# Designing an antibody Fv against a winged helix-turn-helix regulator

How can an antibody grip a surface where acidic, basic and aromatic side chains lie close together? Such a patch needs nonpolar cover without stranding its polar groups. The target here is a winged helix-turn-helix transcriptional regulator from unclassified Theionarchaea, possibly a single domain of it. Every structure and outcome below is a model's prediction, and none comes from an experiment.

Target: MKENQKDFLSVLGRSSTKKILEFLDSHDNVQLDNLTHFATSFTLKRLFQELMEFNLIKCHVQMDDEKKVWYELTEKGTKILHALRELERILRSSHTRVGE

Starting Fv: VH: QVQLQESGPGLVAPSQSLSITCTVSGFSRTSRTVNWVRQPPGKGLEWLGMIRKYGSTSYNSALKSRLSISKDNSKSQVFLKMNSLHTDDTARYYCARPIGYYFAYWGQGTTLTVSS VL: DIVLTQSPASLSASVGETVTITCRASGNIGKFLAWYQQKQGKSPQLLVYSASNLADGVPSRFSGSGSGTQYSLKINSLQPEDFGSYYCQHSLVPPFTFGGGTKLEIK

In silico complex, binder last:
Amino acid sequence: MKENQKDFLSVLGRSSTKKILEFLDSHDNVQLDNLTHFATSFTLKRLFQELMEFNLIKCHVQMDDEKKVWYELTEKGTKILHALRELERILRSSHTRVGE
Amino acid sequence: QVQLQESGPGLVAPSQSLSITCTVSGFSRTSRTVNWVRQPPGKGLEWLGMIRKYGSTSYNSALKSRLSISKDNSKSQVFLKMNSLHTDDTARYYCARPIGYYFAYWGQGTTLTVSS
Amino acid sequence: DIVLTQSPASLSASVGETVTITCRASGNIGKFLAWYQQKQGKSPQLLVYSASNLADGVPSRFSGSGSGTQYSLKINSLQPEDFGSYYCQHSLVPPFTFGGGTKLEIK
């Protein structure tokens, strides 16, 4: 159990969070080691714990001779990513017309 | 056992719309991503777009305004639609499917000719 | 968008020679790079993934290398069945763009 609950918006606002969510959205069977392009292994482990607590990602574990762990977005995670994209679209828009 | 098969109209007039179907077999009908790629005669491969497990899409930036990808999970089908066709859209159209991050499974492709 | 610049556009070589094809990315793609082989009239086939890993069934005379923005495909001891076109593709973020291709012709 986490002693201090992280603020949801604070987690989403970190520099690599959206990039990692985009990668998870675009690829299958993602392993944490594949994401070291975006952040250190330590940072990734902490972020993934927080994302799982918010039910934005889920973990799959294959328990045979070699433990294999891989991740994917949940349906909620996909919806949150869509909302992040929409927020960025609005931010970039210099013109918003009534009825758009 | 894994197969992707494209089907489309073959010949379409300019300014008309295209609809191509990718039928996927040998996979779960809830398969995660399907990608579309085209190849004009004698030219290279061009990524067109993708549809994800939960229905979200990404598109080629230059073609985005003319493309729409959708799917019907109950029929294991993915659809590519393209509006306002030009003769430059003449190409072989493929659907492709990754293992991991890379396109391991390709359909045989279907040829679209855009001509008057 | 990440642009992949592939060179050479065409290449002629004899059976038994060693050739190298290059792919330069406009930004760091972190080894999220694949190579495809396409024989005339056929669909592309995955050859190398994650920059350097051979797909199943690919002969060991093929090798991929590189990191960051610079990647290469090397074919040792060319065989007649190796002629065709070769494409790199990145898979970091959509759009998953391809290089312009390299047509390999056997003399």

Binder residues are marked HC (heavy chain) or LC (light chain) and numbered sequentially along each chain, without an antibody numbering scheme. Unmarked residues belong to the target. The site comprises the His27–Gln31 loop and its neighboring helices and strands. Each mutant is made from, and compared with, the reference: the best design so far, initially the starting Fv.

1. LC Ile29 in CDR-L1 grazes His37, and LC Pro94 in CDR-L3 rests against Ser26. How does predicted affinity change with LC I29T and P94A? It falls. LC Thr29 makes no lasting contact, LC Ala94 only brushes Ser26, and the salt bridge from HC Arg32 to Glu72 disappears. Smaller side chains and the loss of proline's rigidity may loosen the loops, though neither mutation can be blamed alone.

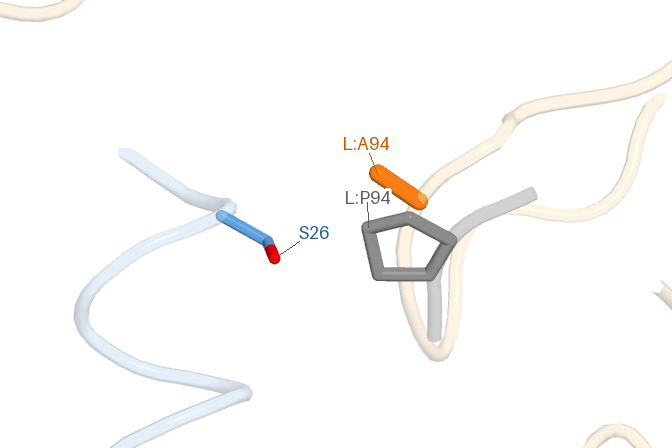
LC P94A is shown near Ser26, with the old side chain gray, the new one orange and the target blue. Here and below, any dashes link polar atoms that lie close in one sampled model; the text follows the consensus of the predictions, so the two can differ.

2. In CDR-L1, LC Gly30 skims His37 and LC Phe32 lies against Phe23, while LC Pro94 meets Ser26. What consequence do LC G30Y, F32M and P94F have for modelled binding? It becomes far weaker. No reliable placement of the binder emerges, so new contacts cannot be read. Aromatic rings replacing glycine and proline might crowd the interface or distort the loops.

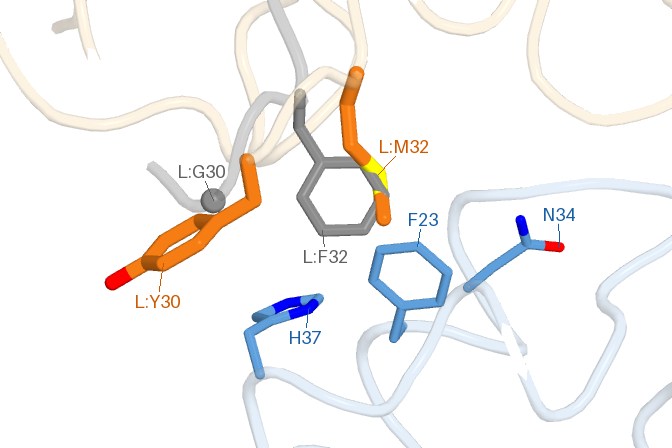
LC F32M and G30Y are shown with Phe23, Asn34 and His37.

3. In CDR-L3, the LC Ser91 backbone hydrogen-bonds to His27, LC Leu92 covers His37 and Phe38, and LC Phe96 leans on His27. Would the mutant with LC S91N, L92I and F96G be predicted to bind less well than the reference? Yes, much less well. The model cannot settle on a trustworthy complex. Removing the ring beside His27 is a plausible cause, but the other mutations could contribute.

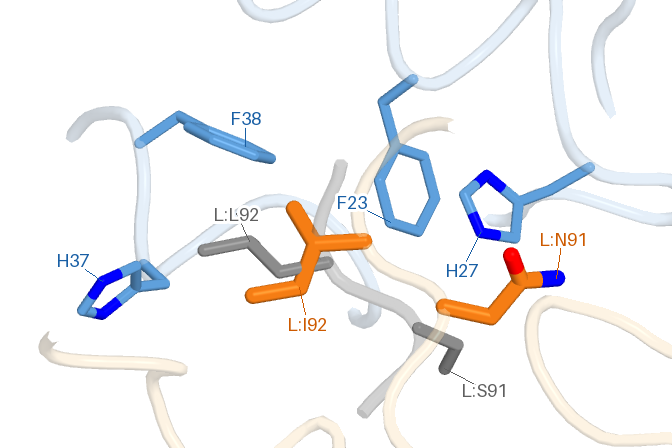
LC L92I and S91N are shown with Phe23, His27, His37 and Phe38.

4. HC Arg32 in CDR-H1 touches Asp28 and pairs with Glu72. HC Tyr101 in CDR-H3 contacts Phe23, His27 and Val30 and hydrogen-bonds to Asn34, while LC Phe32 meets Phe23. How would predicted binding shift with HC R32K, HC Y101F and LC F32L? It would probably not shift. HC Lys32 keeps the salt bridge and adds a backbone hydrogen bond to Asp28, and HC Phe101 keeps the packing without the Asn34 hydrogen bond. LC Leu32 reaches Phe23 and His37, though LC Leu92 leaves Phe38. Preserving charge and nonpolar cover seems sufficient, and the tyrosine hydroxyl looks dispensable.

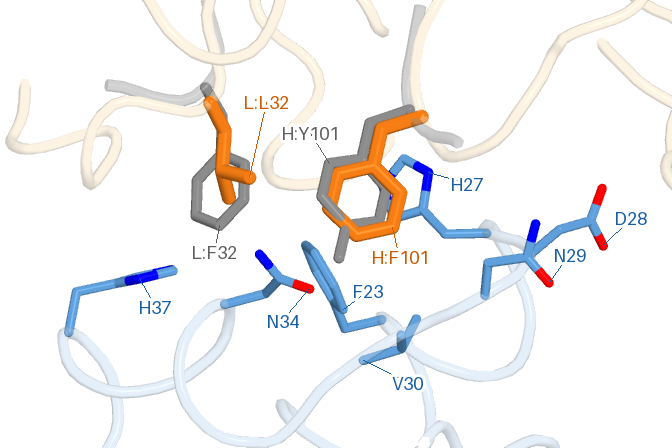
HC Y101F and LC F32L are shown with Phe23, the His27–Val30 stretch, Asn34 and His37.

5. HC Ile99 in CDR-H3 has no stable target contact, whereas HC Tyr101 spans Phe23, His27, Val30 and Asn34. What happens to predicted affinity with HC I99P and Y101L? It rises, and this mutant becomes the reference. HC Pro99 stays off the target, HC Leu101 only grazes Asn34, and HC Thr33 now presses against Asp28. These contacts hardly explain the gain, though a reshaped CDR-H3 may let the binder seat differently.

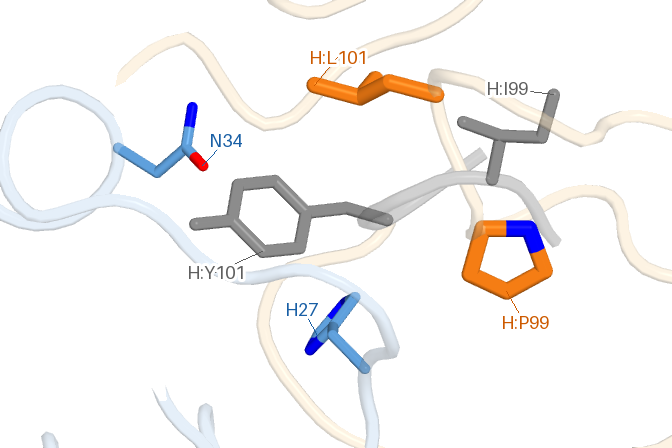
HC Y101L and I99P are shown with His27 and Asn34, the old binder laid onto the new pose.

6. HC Thr33 in CDR-H1 hydrogen-bonds to Asp28 through both backbone and side chain, and HC Tyr102 has no steady partner. LC Phe32 now contacts Phe23, Asn34, His37 and Phe38. What do HC T33Y, HC Y102D and LC F32L do to modelled binding? They leave it about unchanged. HC Tyr33 trades the hydrogen bonds for packing along Ser26–Asp28, HC Arg32 gains a salt bridge to Asp28, and HC Asp102 stays clear. LC Leu32 retains only Phe23, and LC Leu92 loses Phe38. Gains and losses may cancel.

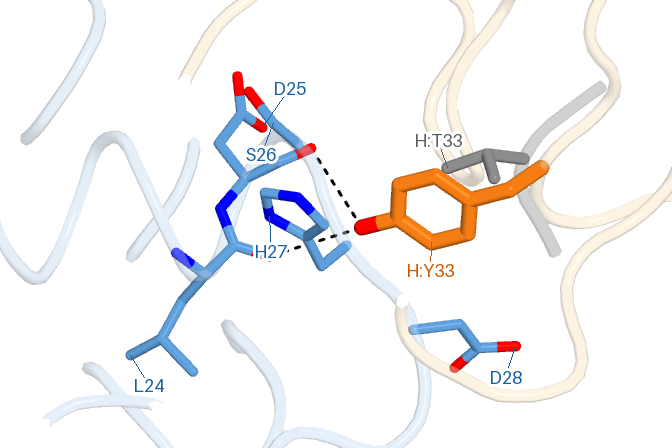
HC T33Y is shown beside the Leu24–Asp28 stretch.

7. HC Thr33 holds Asp28, and HC Pro99 makes no lasting contact. Would HC T33I with P99T be expected to bind less well than the reference? No, it would bind better, and both mutations carry forward. HC Ile33 keeps the backbone hydrogen bond to Asp28 and lies along Ser26–Asp28, while HC Thr99 remains off the target. HC Arg52 loses a hydrogen bond to Ser26, and LC Phe32 leaves Asn34. Broader nonpolar cover could be responsible, but so could an indirect effect on CDR-H3.

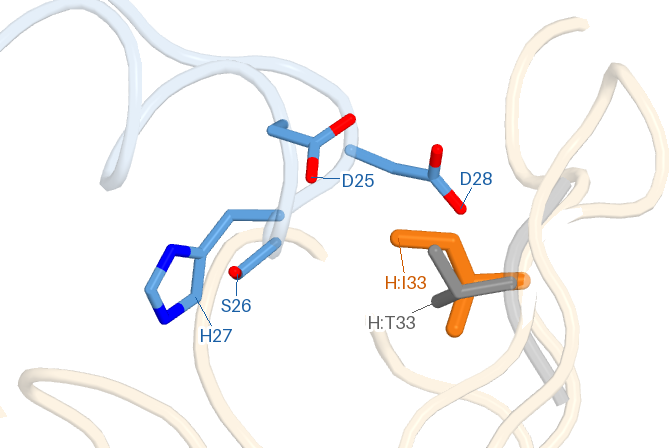
HC T33I is shown with Asp25, Ser26, His27 and Asp28.

8. HC Lys53 in CDR-H2 pairs with Glu72 near the like-charged Lys58. HC Gly100 brushes Asp28 and Asn29, and the LC Ser91 backbone bonds to His27. How would predicted binding respond to HC K53R, HC G100F and LC S91Y? It would likely weaken. The salt bridge and backbone bond survive, and HC Phe100 meets Asn29, but HC Ile33 loses Ser26 and HC Tyr54 loses Glu75. The added bulk may nudge the binder out of position.

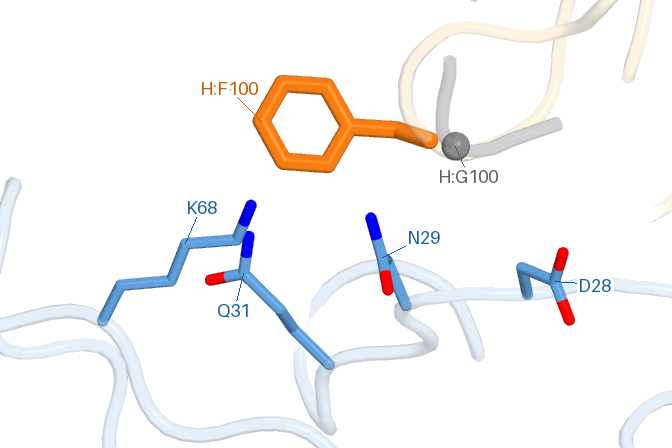
HC G100F is shown with Asp28, Asn29, Gln31 and Lys68.

9. HC Ser31 in CDR-H1 hydrogen-bonds to Asp28, and HC Met50 in CDR-H2 rests on Ser26. How does predicted affinity change with HC S31P and M50A? It falls. Neither new residue keeps a stable contact. Proline cannot donate a hydrogen bond and alanine lacks methionine's reach, so either loss could account for the decline.

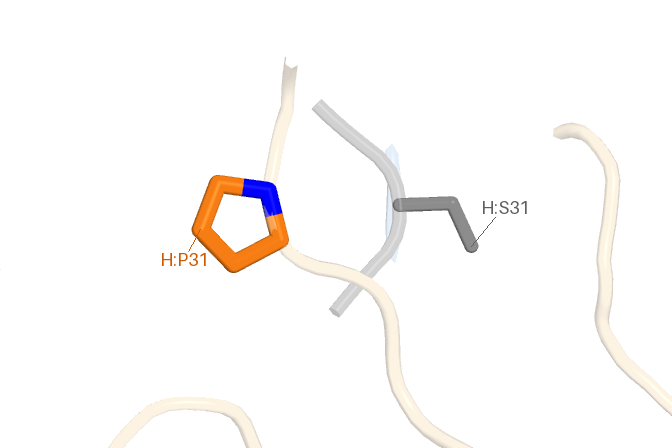
HC S31P is shown with the old binder laid onto the new pose and no target residue near enough to draw.

10. HC Ile33 lies along Ser26–Asp28. In CDR-H3, HC Pro98 just reaches Asp28, and HC Gly100 skims Asp28 and Asn29. What consequence do HC I33T, P98E and G100F have for modelled binding? It becomes stronger, making this the new reference. HC Thr33 regains its side-chain hydrogen bond to Asp28. HC Glu98 hydrogen-bonds to His27 and the Asp28 backbone, despite the like charge nearby. HC Phe100 bonds to Asn29 through its backbone and nestles against Asn29, Gln31, Lys68 and Trp70, while LC Phe32 recovers Asn34. Polar anchoring and aromatic cover probably cooperate. HC G100F also appears in mutant 8, so its value may depend on the accompanying mutations.

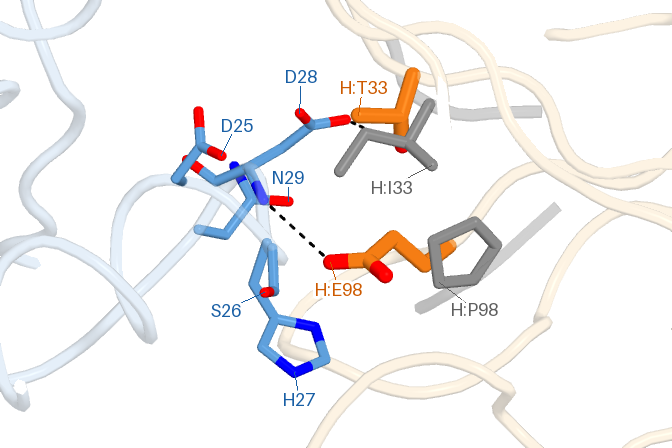
HC I33T and P98E are shown beside the Asp25–Asn29 stretch.

11. HC Thr33 again holds Asp28, and HC Tyr54 in CDR-H2 covers Thr74 and Glu75. Would HC T33Y with Y54H be predicted to bind less well than the reference? No, about as well. HC Tyr33 lies along Ser26–Asp28 and hydrogen-bonds to the Asp25 backbone, while HC His54 bonds to Asp25 and touches Thr78. HC Arg32 gains salt bridges to Asp28 and Glu72, and the like-charge approach between HC Glu98 and Asp28 disappears. The new interactions apparently just replace the value of the old.

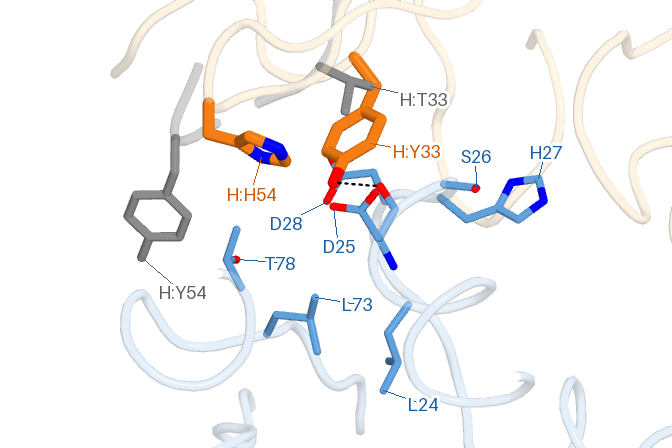
HC T33Y and Y54H are shown with the Leu24–Asp28 stretch, Leu73 and Thr78.

12. HC Thr33 grips Asp28, HC Phe100 spans Asn29, Gln31, Lys68 and Trp70, and HC Leu101 now contacts Phe23, His27 and Asn34. How would predicted binding shift with HC T33G, F100G and L101P? It would likely weaken greatly. HC Gly33 keeps only the backbone bond, HC Gly100 merely brushes Asp28 and Asn29, and HC Pro101 loses Asn34. LC Phe32 picks up Phe38, but that seems poor compensation for stripping away so much side-chain contact.

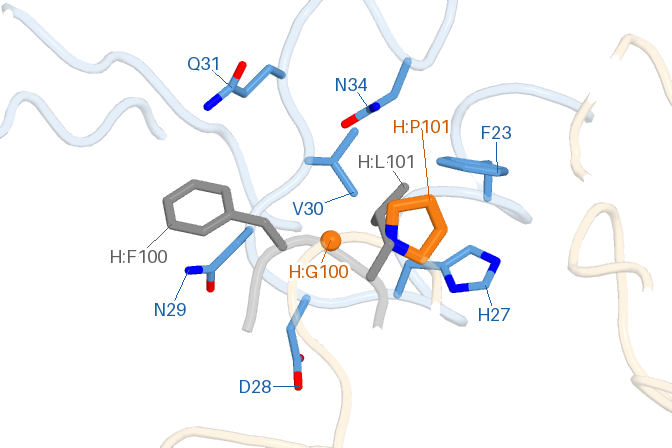
HC L101P and F100G are shown with Phe23, the His27–Gln31 loop and Asn34.

13. HC Lys53 pairs with Glu72, and the LC Ser91 backbone bonds to His27. What happens to predicted affinity with HC K53R and LC S91Y? It falls. Both interactions persist with added packing, and LC Phe32 gains Phe38, yet HC Phe100 loses its backbone bond to Asn29. This pair also occurs in mutant 8, suggesting that extra bulk at one or both positions disturbs the fit.

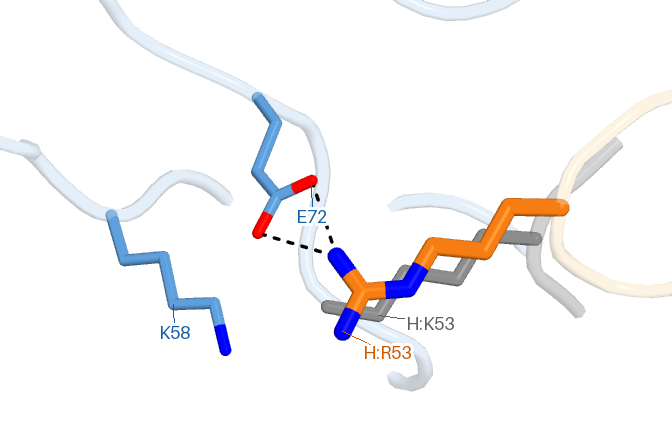
HC K53R is shown with Lys58 and Glu72.

14. HC Phe100 sits against Asn29, Gln31, Lys68 and Trp70, while LC Leu92 now only grazes Phe23, His27, His37 and Phe38. What do HC F100Y and LC L92T do to modelled binding? They make little difference. HC Tyr100 keeps the packing without the Asn29 hydrogen bond, the LC Thr92 backbone bonds to His27, and LC Phe96 gains Ser26. Either aromatic ring seems to suit this patch.

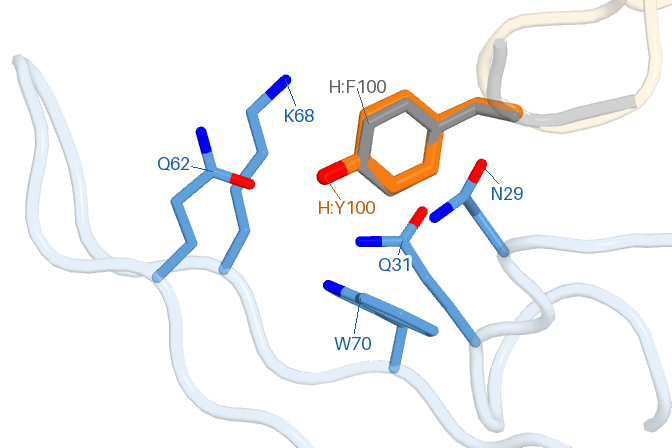
HC F100Y is shown with Asn29, Gln31, Gln62, Lys68 and Trp70.

15. HC Thr33 hydrogen-bonds to Asp28, and HC Lys53 pairs with Glu72 beside Lys58. Would HC T33I with K53R be expected to bind less well than the reference? No, about as well. HC Ile33 exchanges the side-chain hydrogen bond for wider packing, and HC Arg53 keeps the salt bridge. LC Phe32 gains Phe38, and HC Phe100 again loses its Asn29 bond. Since HC K53R is tolerated here, LC S91Y is the likelier liability in mutants 8 and 13, unless HC T33I masks a cost.

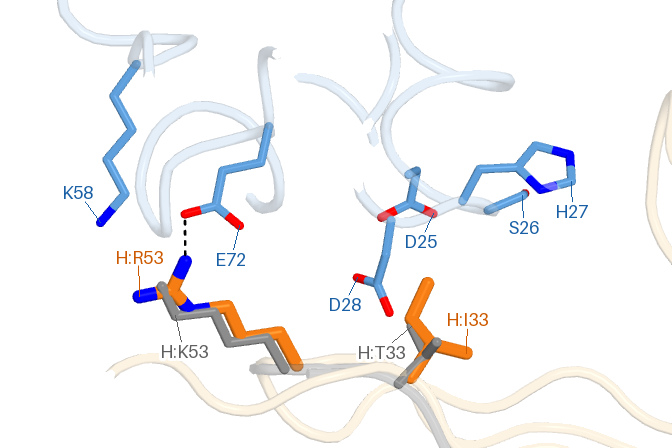
HC T33I and K53R are shown with the Asp25–Asp28 stretch, Lys58 and Glu72.

The best design overall is mutant 10, predicted to bind far better than the starting Fv, with moderate confidence in its interface. Its net mutations are HC P98E, I99T, G100F and Y101L, all in CDR-H3.

Final Fv: VH: QVQLQESGPGLVAPSQSLSITCTVSGFSRTSRTVNWVRQPPGKGLEWLGMIRKYGSTSYNSALKSRLSISKDNSKSQVFLKMNSLHTDDTARYYCARETFLYFAYWGQGTTLTVSS VL: DIVLTQSPASLSASVGETVTITCRASGNIGKFLAWYQQKQGKSPQLLVYSASNLADGVPSRFSGSGSGTQYSLKINSLQPEDFGSYYCQHSLVPPFTFGGGTKLEIK

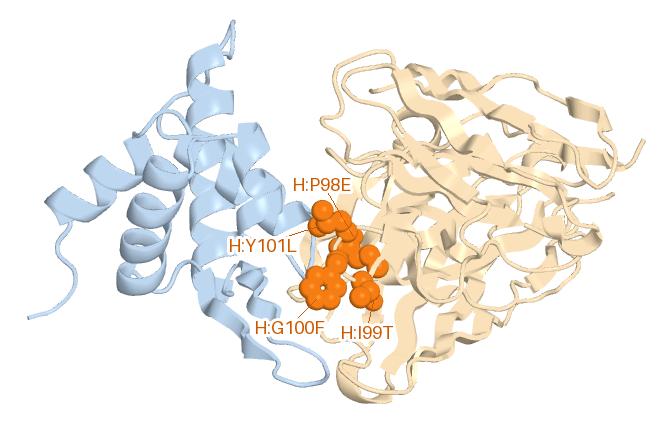
The final complex is shown with the target pale blue, the binder pale orange and side chains that differ from the start as orange spheres.

What does this target want from a binder? The predictions favor a close grip on the His27–Gln31 loop, using a hydrogen-bond acceptor such as glutamate at HC 98, an aromatic ring at HC 100 reaching Lys68 and Trp70, and a nonpolar side chain such as leucine at HC 101 beside Phe23. Threonine, isoleucine and tyrosine all appear workable at HC 33, next to Asp28. Around this core, the favored design keeps positive charges at HC 52 and HC 53 for Asp25 and Glu72, and nonpolar cover from LC Phe32, LC Pro94 and LC Phe96.

The predictions disfavor cutting contact residues down to glycine or alanine, putting proline in place of HC Ser31, and introducing bulky rings at LC 30, 91 or 94. Because every mutant combines mutations, these preferences are firmer for the combinations than for any single position.